# Mutating an antibody Fv against the flagellar protein FliT

The target was FliT, a flagellar protein from Laribacter hongkongensis, and the sequence used may represent a single domain of it. The binder was a 232-residue antibody Fv, with VH and VL each numbered sequentially from its first residue.

Target sequence: MAMSEPVHELHSVLRQLEAWLNSSGEDVSQLEAALTRYSEQAALLADLLEQDSVPADQLSGLAELHQRVFALMQSRHADLAHQLSSERQVTRIQRAYGG

Starting Fv: VH: QVQLVESGAEVKKPGSSVKVSCKASGGTLNKHAASWVRQAPGQGPEWMGGIIPLLRREKYAPKFQGRVTITADDFAGTVYMELSSLRSEDTAMYYCAKSSSMKINSPMDVWGKGTTVTVSS VL: QSVLTQPPSVSAAPGQKVTISCSGSSSNIGVGGVSWYQQLPGTAPKLLIYDNNKRPSGIPDRFSGSKSGTSATLGITGLQTGDEADYYCGTKDRSGRRQWVFGGGTKLTVL

Predicted complex (target, then binder):
């Protein structure tokens, strides 16, 4: 396989997040698990980048998917606050994606 | 071409903290790394740390480890640097810079105009 | 104290050429690609040279770079008064703790 495992896993997680955001997005534990898996695989990819082990063309597709998912997340942020009765759920989303 | 603009100049007392922002326009930073570099008057540049926004991964120069925190927003449109426990020696021009790739040590091909942080009693 | 050593100043007349040296070690210049930055008075640094000898788009070919062992050189031919600036070399550190180390700068005066 030419694609590194963390790049493949990050595509998978981002598509999972995209699907969740395009649905009603009711299972917050699914969102939390996806964000945790993202963080884990991102750390592995960062290490591979230090070793020059990842071709640049694999990163471009990942960055485009990431930007699309984050645009969906930001668009849904106000909508998610309306749908969720718990302040904790909004805070978790902001903490995961906020600066 | 991405352009970078740092937040405005700050005057701080010793012992306090400063948080400087760097906003990208004309593109995003999620295909790149970003760094914070400072330059005291009459001195060469000094790399403080950097971040890969897509991966939410930071590296800090050992001199600043424990005092500096670098973060990025969800779209990698804004990068932040917070420096705590300020001293007079921290008086400098602070720049943000974009690397040409996602490697923090790839060439810094776009720089902001810089912002002054002054630490005085 | 800068990690990389540069002469504090150089000067030459318009139309002449100048070189600016940058001395490091096996743990930085010896293993890393060298970049050069121009800082015009009152402005931010600008990338002139990367990977020892490559020019970004828009940088004229009168700017050149080279590396030999643990030293690097910036060359500027056809000097213009607009070239008066500070020039900095930079590269990575093999330890990985410092992703960038820089020289203290060289002031170029065009007389």
């Amino acid at each position: 396989m030419a694609m590194s495992e963390p790049v493949h896993e990050l595509h998978s997680v981002l598509r999972q997040l995209e699907a969740w955001l395009n649905s009603s997005g009711e299972d917050v534990s699914q969102l939390e698990a996806a964000l945790t898996r993202y963080s884990e695989q991102a750390a592995l990819l960062a290490d591979l980048l230090e070793q020059d082990s990842v071709p640049a063309d694999q990163l471009s597709g990942l960055a485009e998917l990431h930007q699309r998912v984050f645009a969906l997340m930001q668009s849904r942020h106000a909508d998610l606050a309306h749908q969720l009765s718990s302040e904790r759920q909004v805070t978790r989303i902001q903490r995961a994606y906020g600066g | 071409q991405v352009q970078l603009v740092e937040s405005g100049a700050e005057v701080k007392k010793p012992g306090s903290s400063v948080k400087v922002s760097c906003k990208a326009s004309g593109g995003t930073l999620n295909k790149h790394a970003a760094s914070w570099v400072r330059q005291a008057p009459g001195q060469g540049p000094e790399w403080m740390g950097g971040i890969i926004p897509l991966l939410r991964r930071e590296k800090y120069a050992p001199k600043f480890q424990g005092r500096v925190t670098i973060t990025a927003d969800d779209f990698a449109g804004t990068v932040y640097m917070e420096l705590s426990s300020l001293r007079s020696e921290d008086t400098a021009m602070y720049y943000c810079a974009k690397s040409s790739s996602m490697k923090i040590n790839s060439p810094m091909d776009v720089w902001g105009k810089g912002t002054t942080v002054t630490v005085s009693s | 104290q800068s990690v990389l050593t540069q002469p504090p100043s150089v000067s030459a007349a318009p139309g002449q050429k100048v070189t600016i040296s940058c001395s490091g070690s096996s743990s930085n210049i010896g293993v890393g690609g060298v970049s050069w930055y121009q800082q015009l008075p009152g402005t931010a640094p600008k990338l002139l040279i990367y990977d020892n000898n490559k020019r970004p788009s828009g940088i004229p070919d009168r700017f050149s770079g080279s590396k030999s062992g643990t030293s690097a050189t910036l060359g500027i031919t056809g000097l213009q008064t607009g070239d008066e600036a500070d020039y900095y070399c930079g590269t990575k550190d093999r330890s990985g703790r410092r992703q960038w180390v820089f020289g203290g700068g060289t002031k170029l005066t065009v007389l």

The site was largely helical. It included an alanine- and leucine-rich surface around target A42, L45, A46, L59, L62 and A63, with Y38, H66 and F70 nearby, the acidic residues E50 and D52, and the C-terminal tail around Y97. In the starting model, CDR-H2 lay against the helices, CDR-H3 reached target L59 and D52, and the framework residues VH D74 and F75 met target F70 and its surroundings.

All structures and binding changes here came from a model that evaluated predicted interfaces, and none was measured. Each mutant was built on and compared with the incumbent, the best design up to that point.

## 1. VH T28N

VH T28N was predicted to leave binding about the same. In CDR-H1, the threonine only grazed target Q67, and the asparagine did likewise. Exchanging one small polar side chain for another at so light a contact apparently mattered little, and the starting design remained the incumbent.

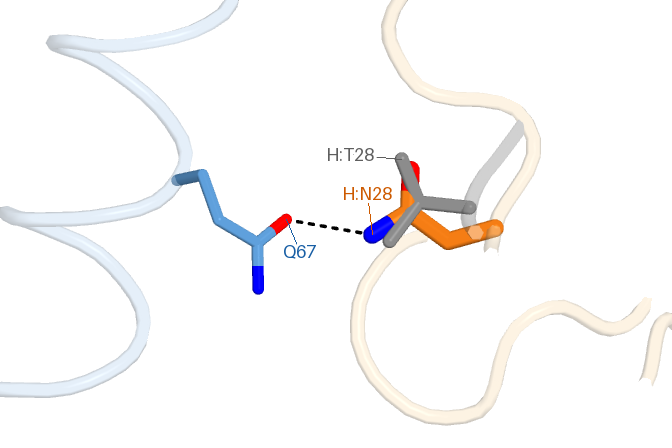
VH T28N beside target Q67, with the old side chain in gray, the new one in orange and target residues in blue. Throughout, dashed lines are the polar contacts of just the one model drawn; the description keeps to bonds found in a majority of the models.

## 2. VH R56H

The calculation rated VH R56H about level with the incumbent. The CDR-H2 arginine had donated a hydrogen bond to the backbone of target A96, whereas the shorter histidine made no consistent contact. Losing that bond at no evident cost suggested that it contributed little. The mutation was not kept.

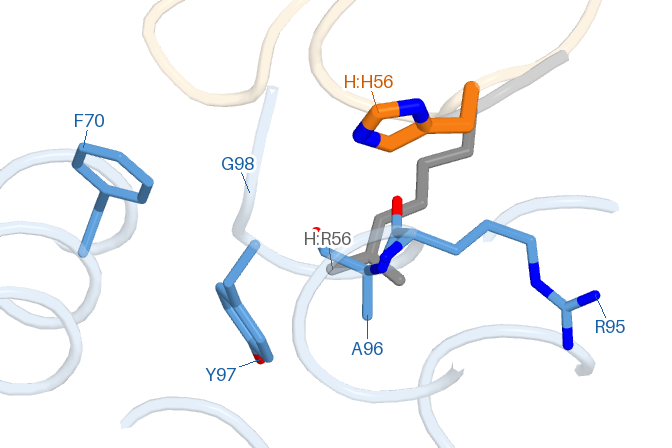
VH R56H with target F70, R95, A96, Y97 and G98.

## 3. VH L54Q

VH L54Q was predicted to weaken binding. The CDR-H2 leucine had rested against target L62, A63 and H66 while its backbone hydrogen-bonded to Y38. With glutamine, the model could not place the complex reliably, so no new contacts could be read. A polar amide was plausibly a poor match for this mostly nonpolar patch, and leucine stayed.

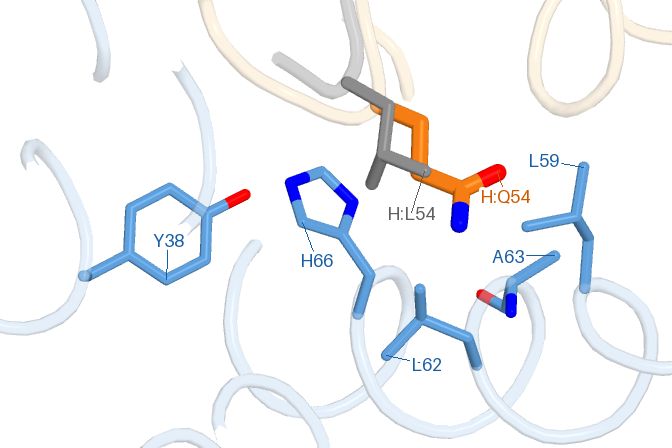
VH L54Q with target Y38, L59, L62, A63 and H66.

## 4. VL Q99R

VL Q99R made no appreciable difference in silico. Neither glutamine nor arginine at this CDR-L3 position held a contact with FliT, so the added charge had no lasting partner there. Elsewhere, VH F75 traded target A71 for M73, and VH L54 lost its contact with target A63. The incumbent was unchanged.

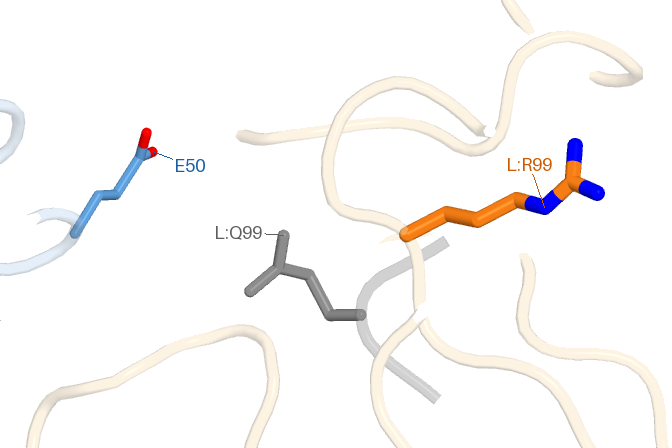
VL Q99R with target E50.

## 5. VH L54Y

VH L54Y was disfavored by the calculation and discarded. In place of the leucine's fit against target L62, A63 and H66 and its backbone bond to Y38, there was no trustworthy binding arrangement. The rigid phenol ring may have been too bulky for the space, although an uncertain structure could not confirm this.

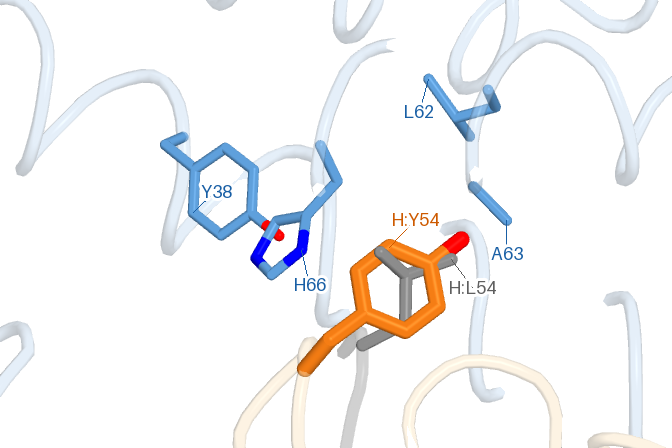
VH L54Y with target Y38, L62, A63 and H66.

## 6. VL K92Y

VL K92Y was predicted to strengthen binding and became the incumbent. The CDR-L3 lysine had made no stable contact, despite a charge that might seem suited to the acidic part of the site. The tyrosine lay against target E50 and hydrogen-bonded to it. Nearby, VL R94 gained a salt bridge with target D52, while VH F75 lost its contact with target A71. The ring may have helped both by reaching the glutamate and by settling the loop around it.

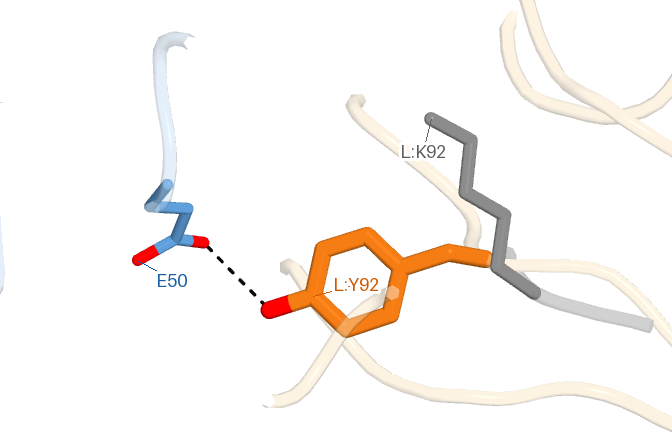
VL K92Y with target E50.

## 7. VH R57K

By the score, VH R57K was neither superior nor inferior. The CDR-H2 arginine had stretched across target A42, A43 and A46, and the lysine touched only A46. A long, positively charged side chain seemed adequate even with that smaller footprint. Arginine was retained.

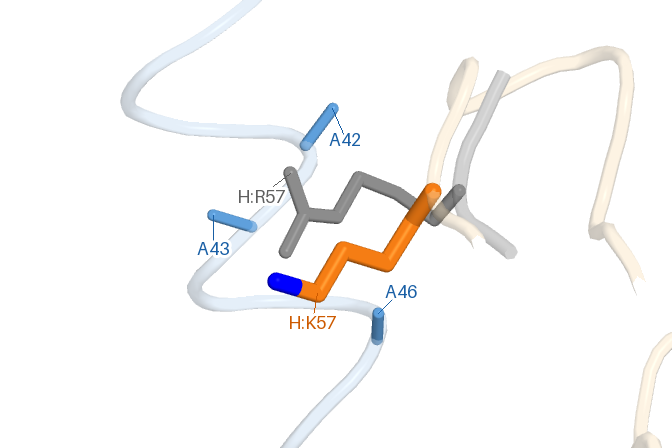
VH R57K with target A42, A43 and A46.

## 8. VH L54Y

VH L54Y, this time alongside VL Y92, underperformed by a wide margin in silico. The leucine had still contacted target Y38, L62, A63 and H66, and the tyrosine mutant again gave no dependable model of the complex. The gain in VL evidently could not offset this mutation in CDR-H2, and the incumbent stood.

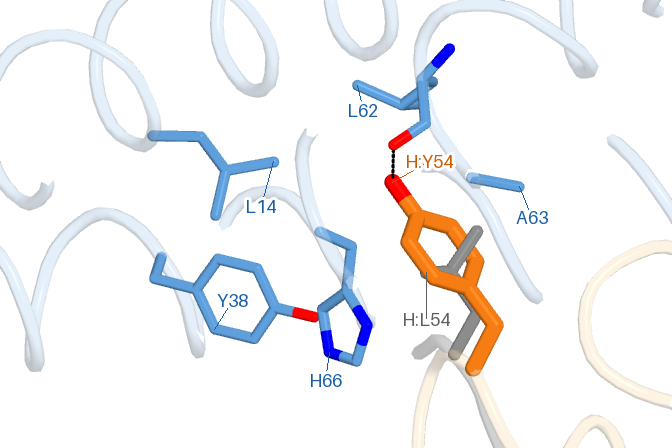
VH L54Y with target L14, Y38, L62, A63 and H66.

## 9. VH R56Y

VH R56Y had no clear effect on predicted binding. In the incumbent, the arginine no longer held any regular contact with FliT, and the tyrosine merely brushed target Y38, H66 and F70. Lying near aromatic residues was apparently not enough without close packing. As with histidine, the position tolerated the change, which was not carried forward.

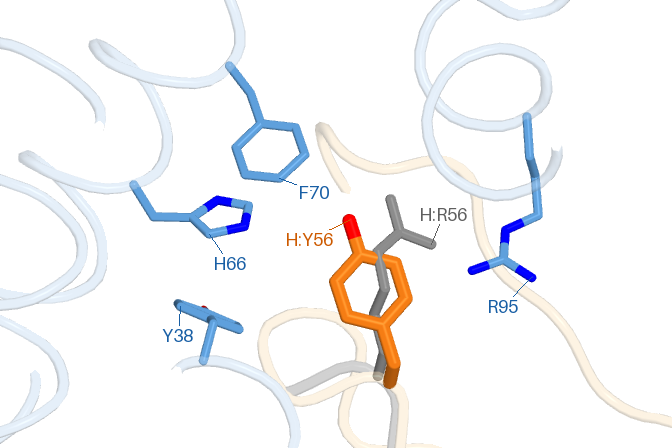
VH R56Y with target Y38, H66, F70 and R95.

## 10. VH L54M

VH L54M outperformed the incumbent in silico and replaced it. Methionine kept the backbone hydrogen bond to target Y38 and touched the same residues as leucine, L62, A63 and H66, so the contacts alone did not explain the gain. One inference was that an unbranched, flexible side chain fitted the patch more comfortably while remaining nonpolar. Glutamine was also unbranched but polar, and tyrosine was broad and stiff.

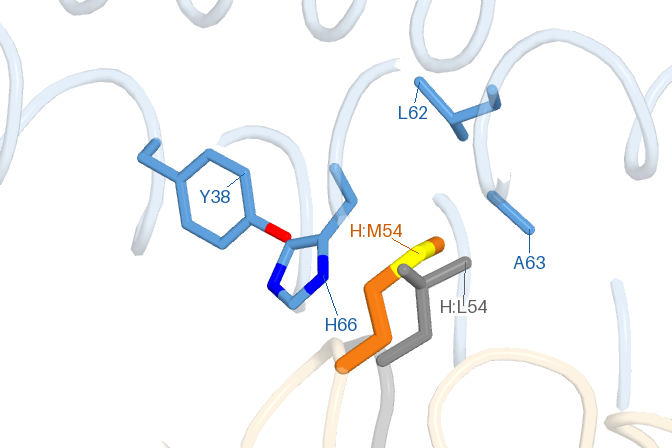
VH L54M with target Y38, L62, A63 and H66.

## 11. VH K31T

VH K31T was predicted to boost binding and was adopted. The CDR-H1 lysine had formed a salt bridge with target E64 in the starting model, but by this stage it only lay against A63. Threonine kept that contact and added target H66.

The interface also shifted more widely. In the framework, VH D73 gained target G98, and VH F75 gained target H77 and I93. Meanwhile VH N30 lost a hydrogen bond to the backbone of target A63, and VH M54 lost its contact with the same alanine. A shorter side chain may have let the Fv seat more closely against the helix.

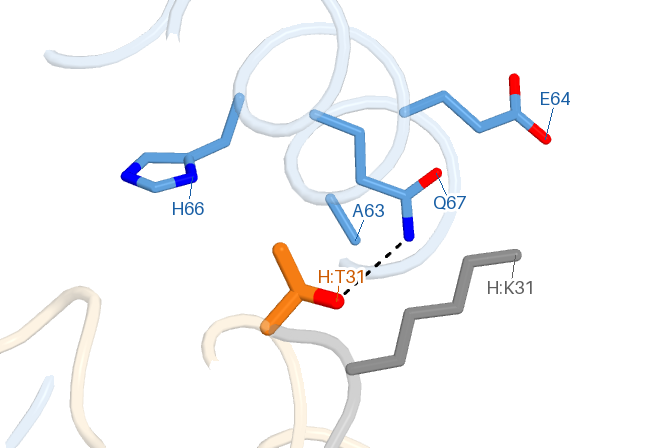
VH K31T with target A63, E64, H66 and Q67.

## 12. VH M54L

The reversion VH M54L was inferior by the score. Methionine had touched target L62 and H66, whereas leucine kept only H66 and the backbone bond to Y38. VH T31 also lost its contact with target H66. Methionine was thus preferred in a second background, possibly for its longer reach toward target L62, and it stayed in place.

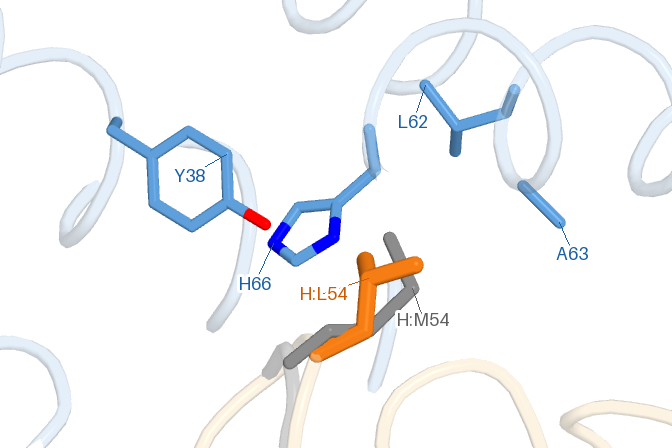
VH M54L with target Y38, L62, A63 and H66.

## 13. VL Y92W

VL Y92W performed about as well as the incumbent in silico. The tyrosine by now had only a glancing contact with target E50, and tryptophan had no persistent one. VH R57 gained a salt bridge with that glutamate, VL R98 lost its packing and hydrogen bond to it, and VH D73 lost target G98. The tie suggested that aromatic bulk mattered more here than the hydrogen bond first seen with tyrosine. Tyrosine was kept.

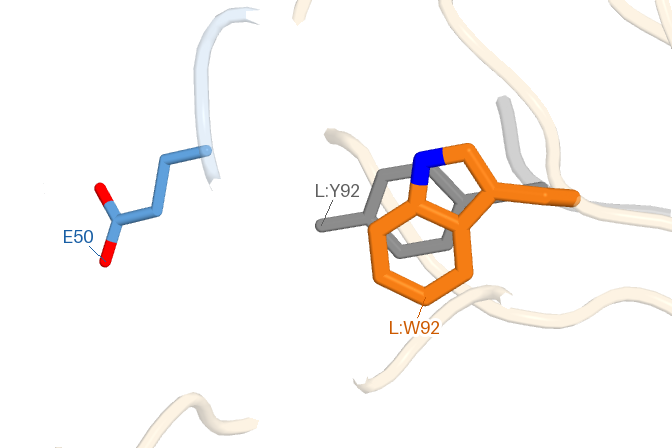
VL Y92W with target E50.

## 14. VH M54V

VH M54V was predicted to diminish binding and was dropped. Valine preserved the backbone bond to target Y38 and the contact with H66 but, unlike methionine, did not reach L62. VH T31 lost target H66, and VH D73 and D74 lost their links to target G98 and Y97. A new backbone hydrogen bond from VH F75 to target Q74 and a salt bridge from VH K103 to target D52 did not compensate. The short, branched side chain probably underfilled the patch.

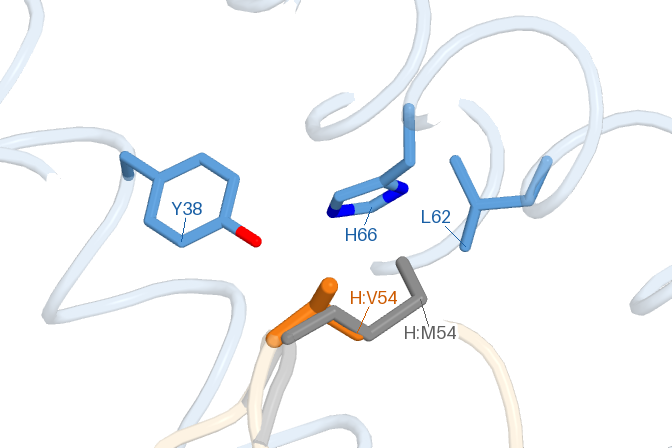
VH M54V with target Y38, L62 and H66.

## 15. VH M54F

The calculation strongly disfavored VH M54F. Phenylalanine made the same contacts as methionine, with target L62 and H66 and through its backbone with Y38, so these did not account for the large drop. Together with the tyrosine mutants, the result suggested that a rigid ring fitted poorly even when it touched the same partners. Methionine remained.

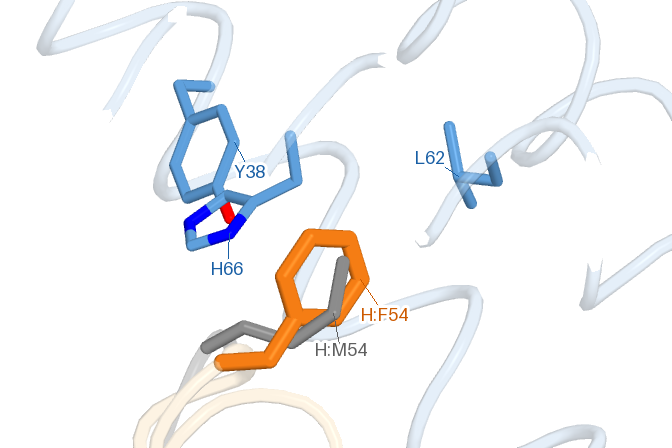
VH M54F with target Y38, L62 and H66.

## 16. VL Q99R

Tried on the current incumbent, VL Q99R was again neutral in the calculation. Neither side chain engaged FliT. VH D73, D74 and F75 lost contacts with target G98, Y97 and I93, respectively, which hinted that these particular links to the C-terminal region could come and go at little cost. Glutamine was retained.

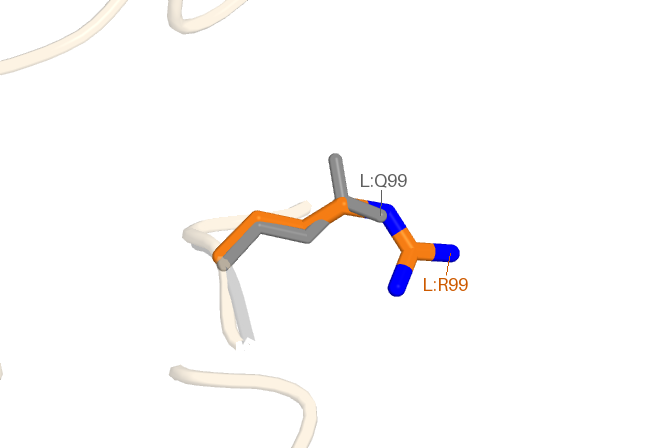
VL Q99R, with no target residue near enough to be drawn.

## 17. VL Y92S

VL Y92S underperformed in silico and was not kept. Serine gave up the tyrosine's faint contact with target E50, and VH R57 gained a salt bridge there. Tryptophan had done both without penalty, so the more telling losses were in CDR-H3: VH M102 left target A63, and VH K103 lost target L59 and a hydrogen bond to the backbone of V54. A large ring at VL 92 may have supported the neighboring VH loop in a way that serine and lysine could not.

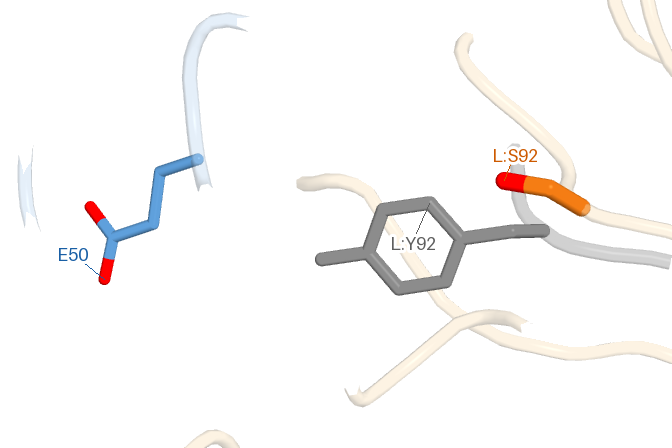
VL Y92S with target E50.

## 18. VH T31S

VH T31S was predicted to bind about as well as the incumbent. Threonine had rested on target A63 and H66, while serine touched A63 and Q67 and hydrogen-bonded to H66. VH N30 gained target F70 and VH M102 gained target L62, but VH T28, R57 and D73 lost contacts with target Q67, A43 and G98, respectively. Either small hydroxyl side chain seemed to suit the position, and threonine stayed.

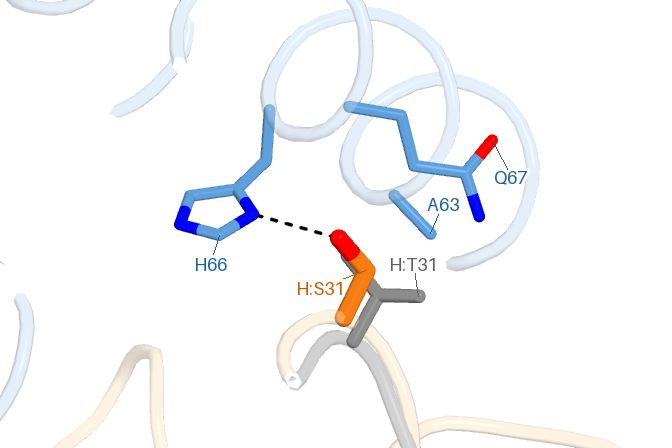
VH T31S with target A63, H66 and Q67.

## The final design and what the target favored

The best design carried VH K31T/L54M and VL K92Y. It was far superior to the starting Fv by the score, and its interface was predicted with confidence.

Final Fv: VH: QVQLVESGAEVKKPGSSVKVSCKASGGTLNTHAASWVRQAPGQGPEWMGGIIPMLRREKYAPKFQGRVTITADDFAGTVYMELSSLRSEDTAMYYCAKSSSMKINSPMDVWGKGTTVTVSS VL: QSVLTQPPSVSAAPGQKVTISCSGSSSNIGVGGVSWYQQLPGTAPKLLIYDNNKRPSGIPDRFSGSKSGTSATLGITGLQTGDEADYYCGTYDRSGRRQWVFGGGTKLTVL

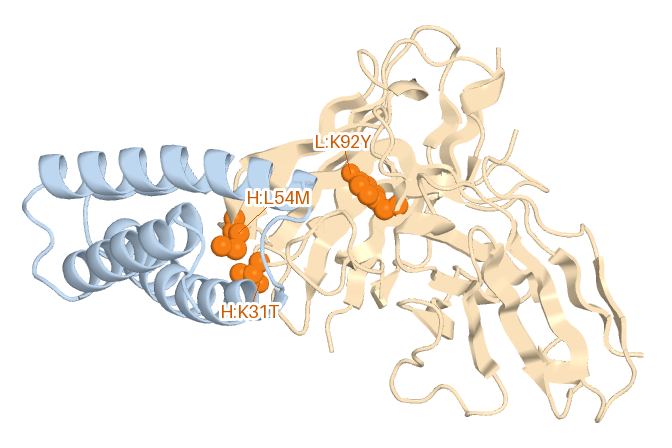
The final complex, with the target in pale blue, the Fv in pale orange and the side chains that differ from the start as orange spheres.

Several residues that were never mutated carried much of the modelled interface, so their preferences remained untested. VH L55 covered target A42, L45 and A46, VH M102 and K103 met target L49 and L59, and VH F75 nestled among target F70, M73, Q74, H77 and the C-terminal residues. The acidic edge paired with basic side chains: target D47 with VH R57, target E50 with VH K59 and VL R98, and target D52 with VL R94.

Among the mutated positions, the predictions favored a flexible, unbranched, nonpolar side chain at VH 54, where methionine lay against target L62 and H66 and its backbone bonded to Y38. They favored a small hydroxyl residue at VH 31, against target A63 and H66, and a large aromatic at VL 92, near target E50. The mutations tried at VH 28, 56 and 57 and at VL 99 made little difference. The calculations argued against lysine at VH 31, against lysine or serine at VL 92, and against polar, branched and especially aromatic side chains at VH 54.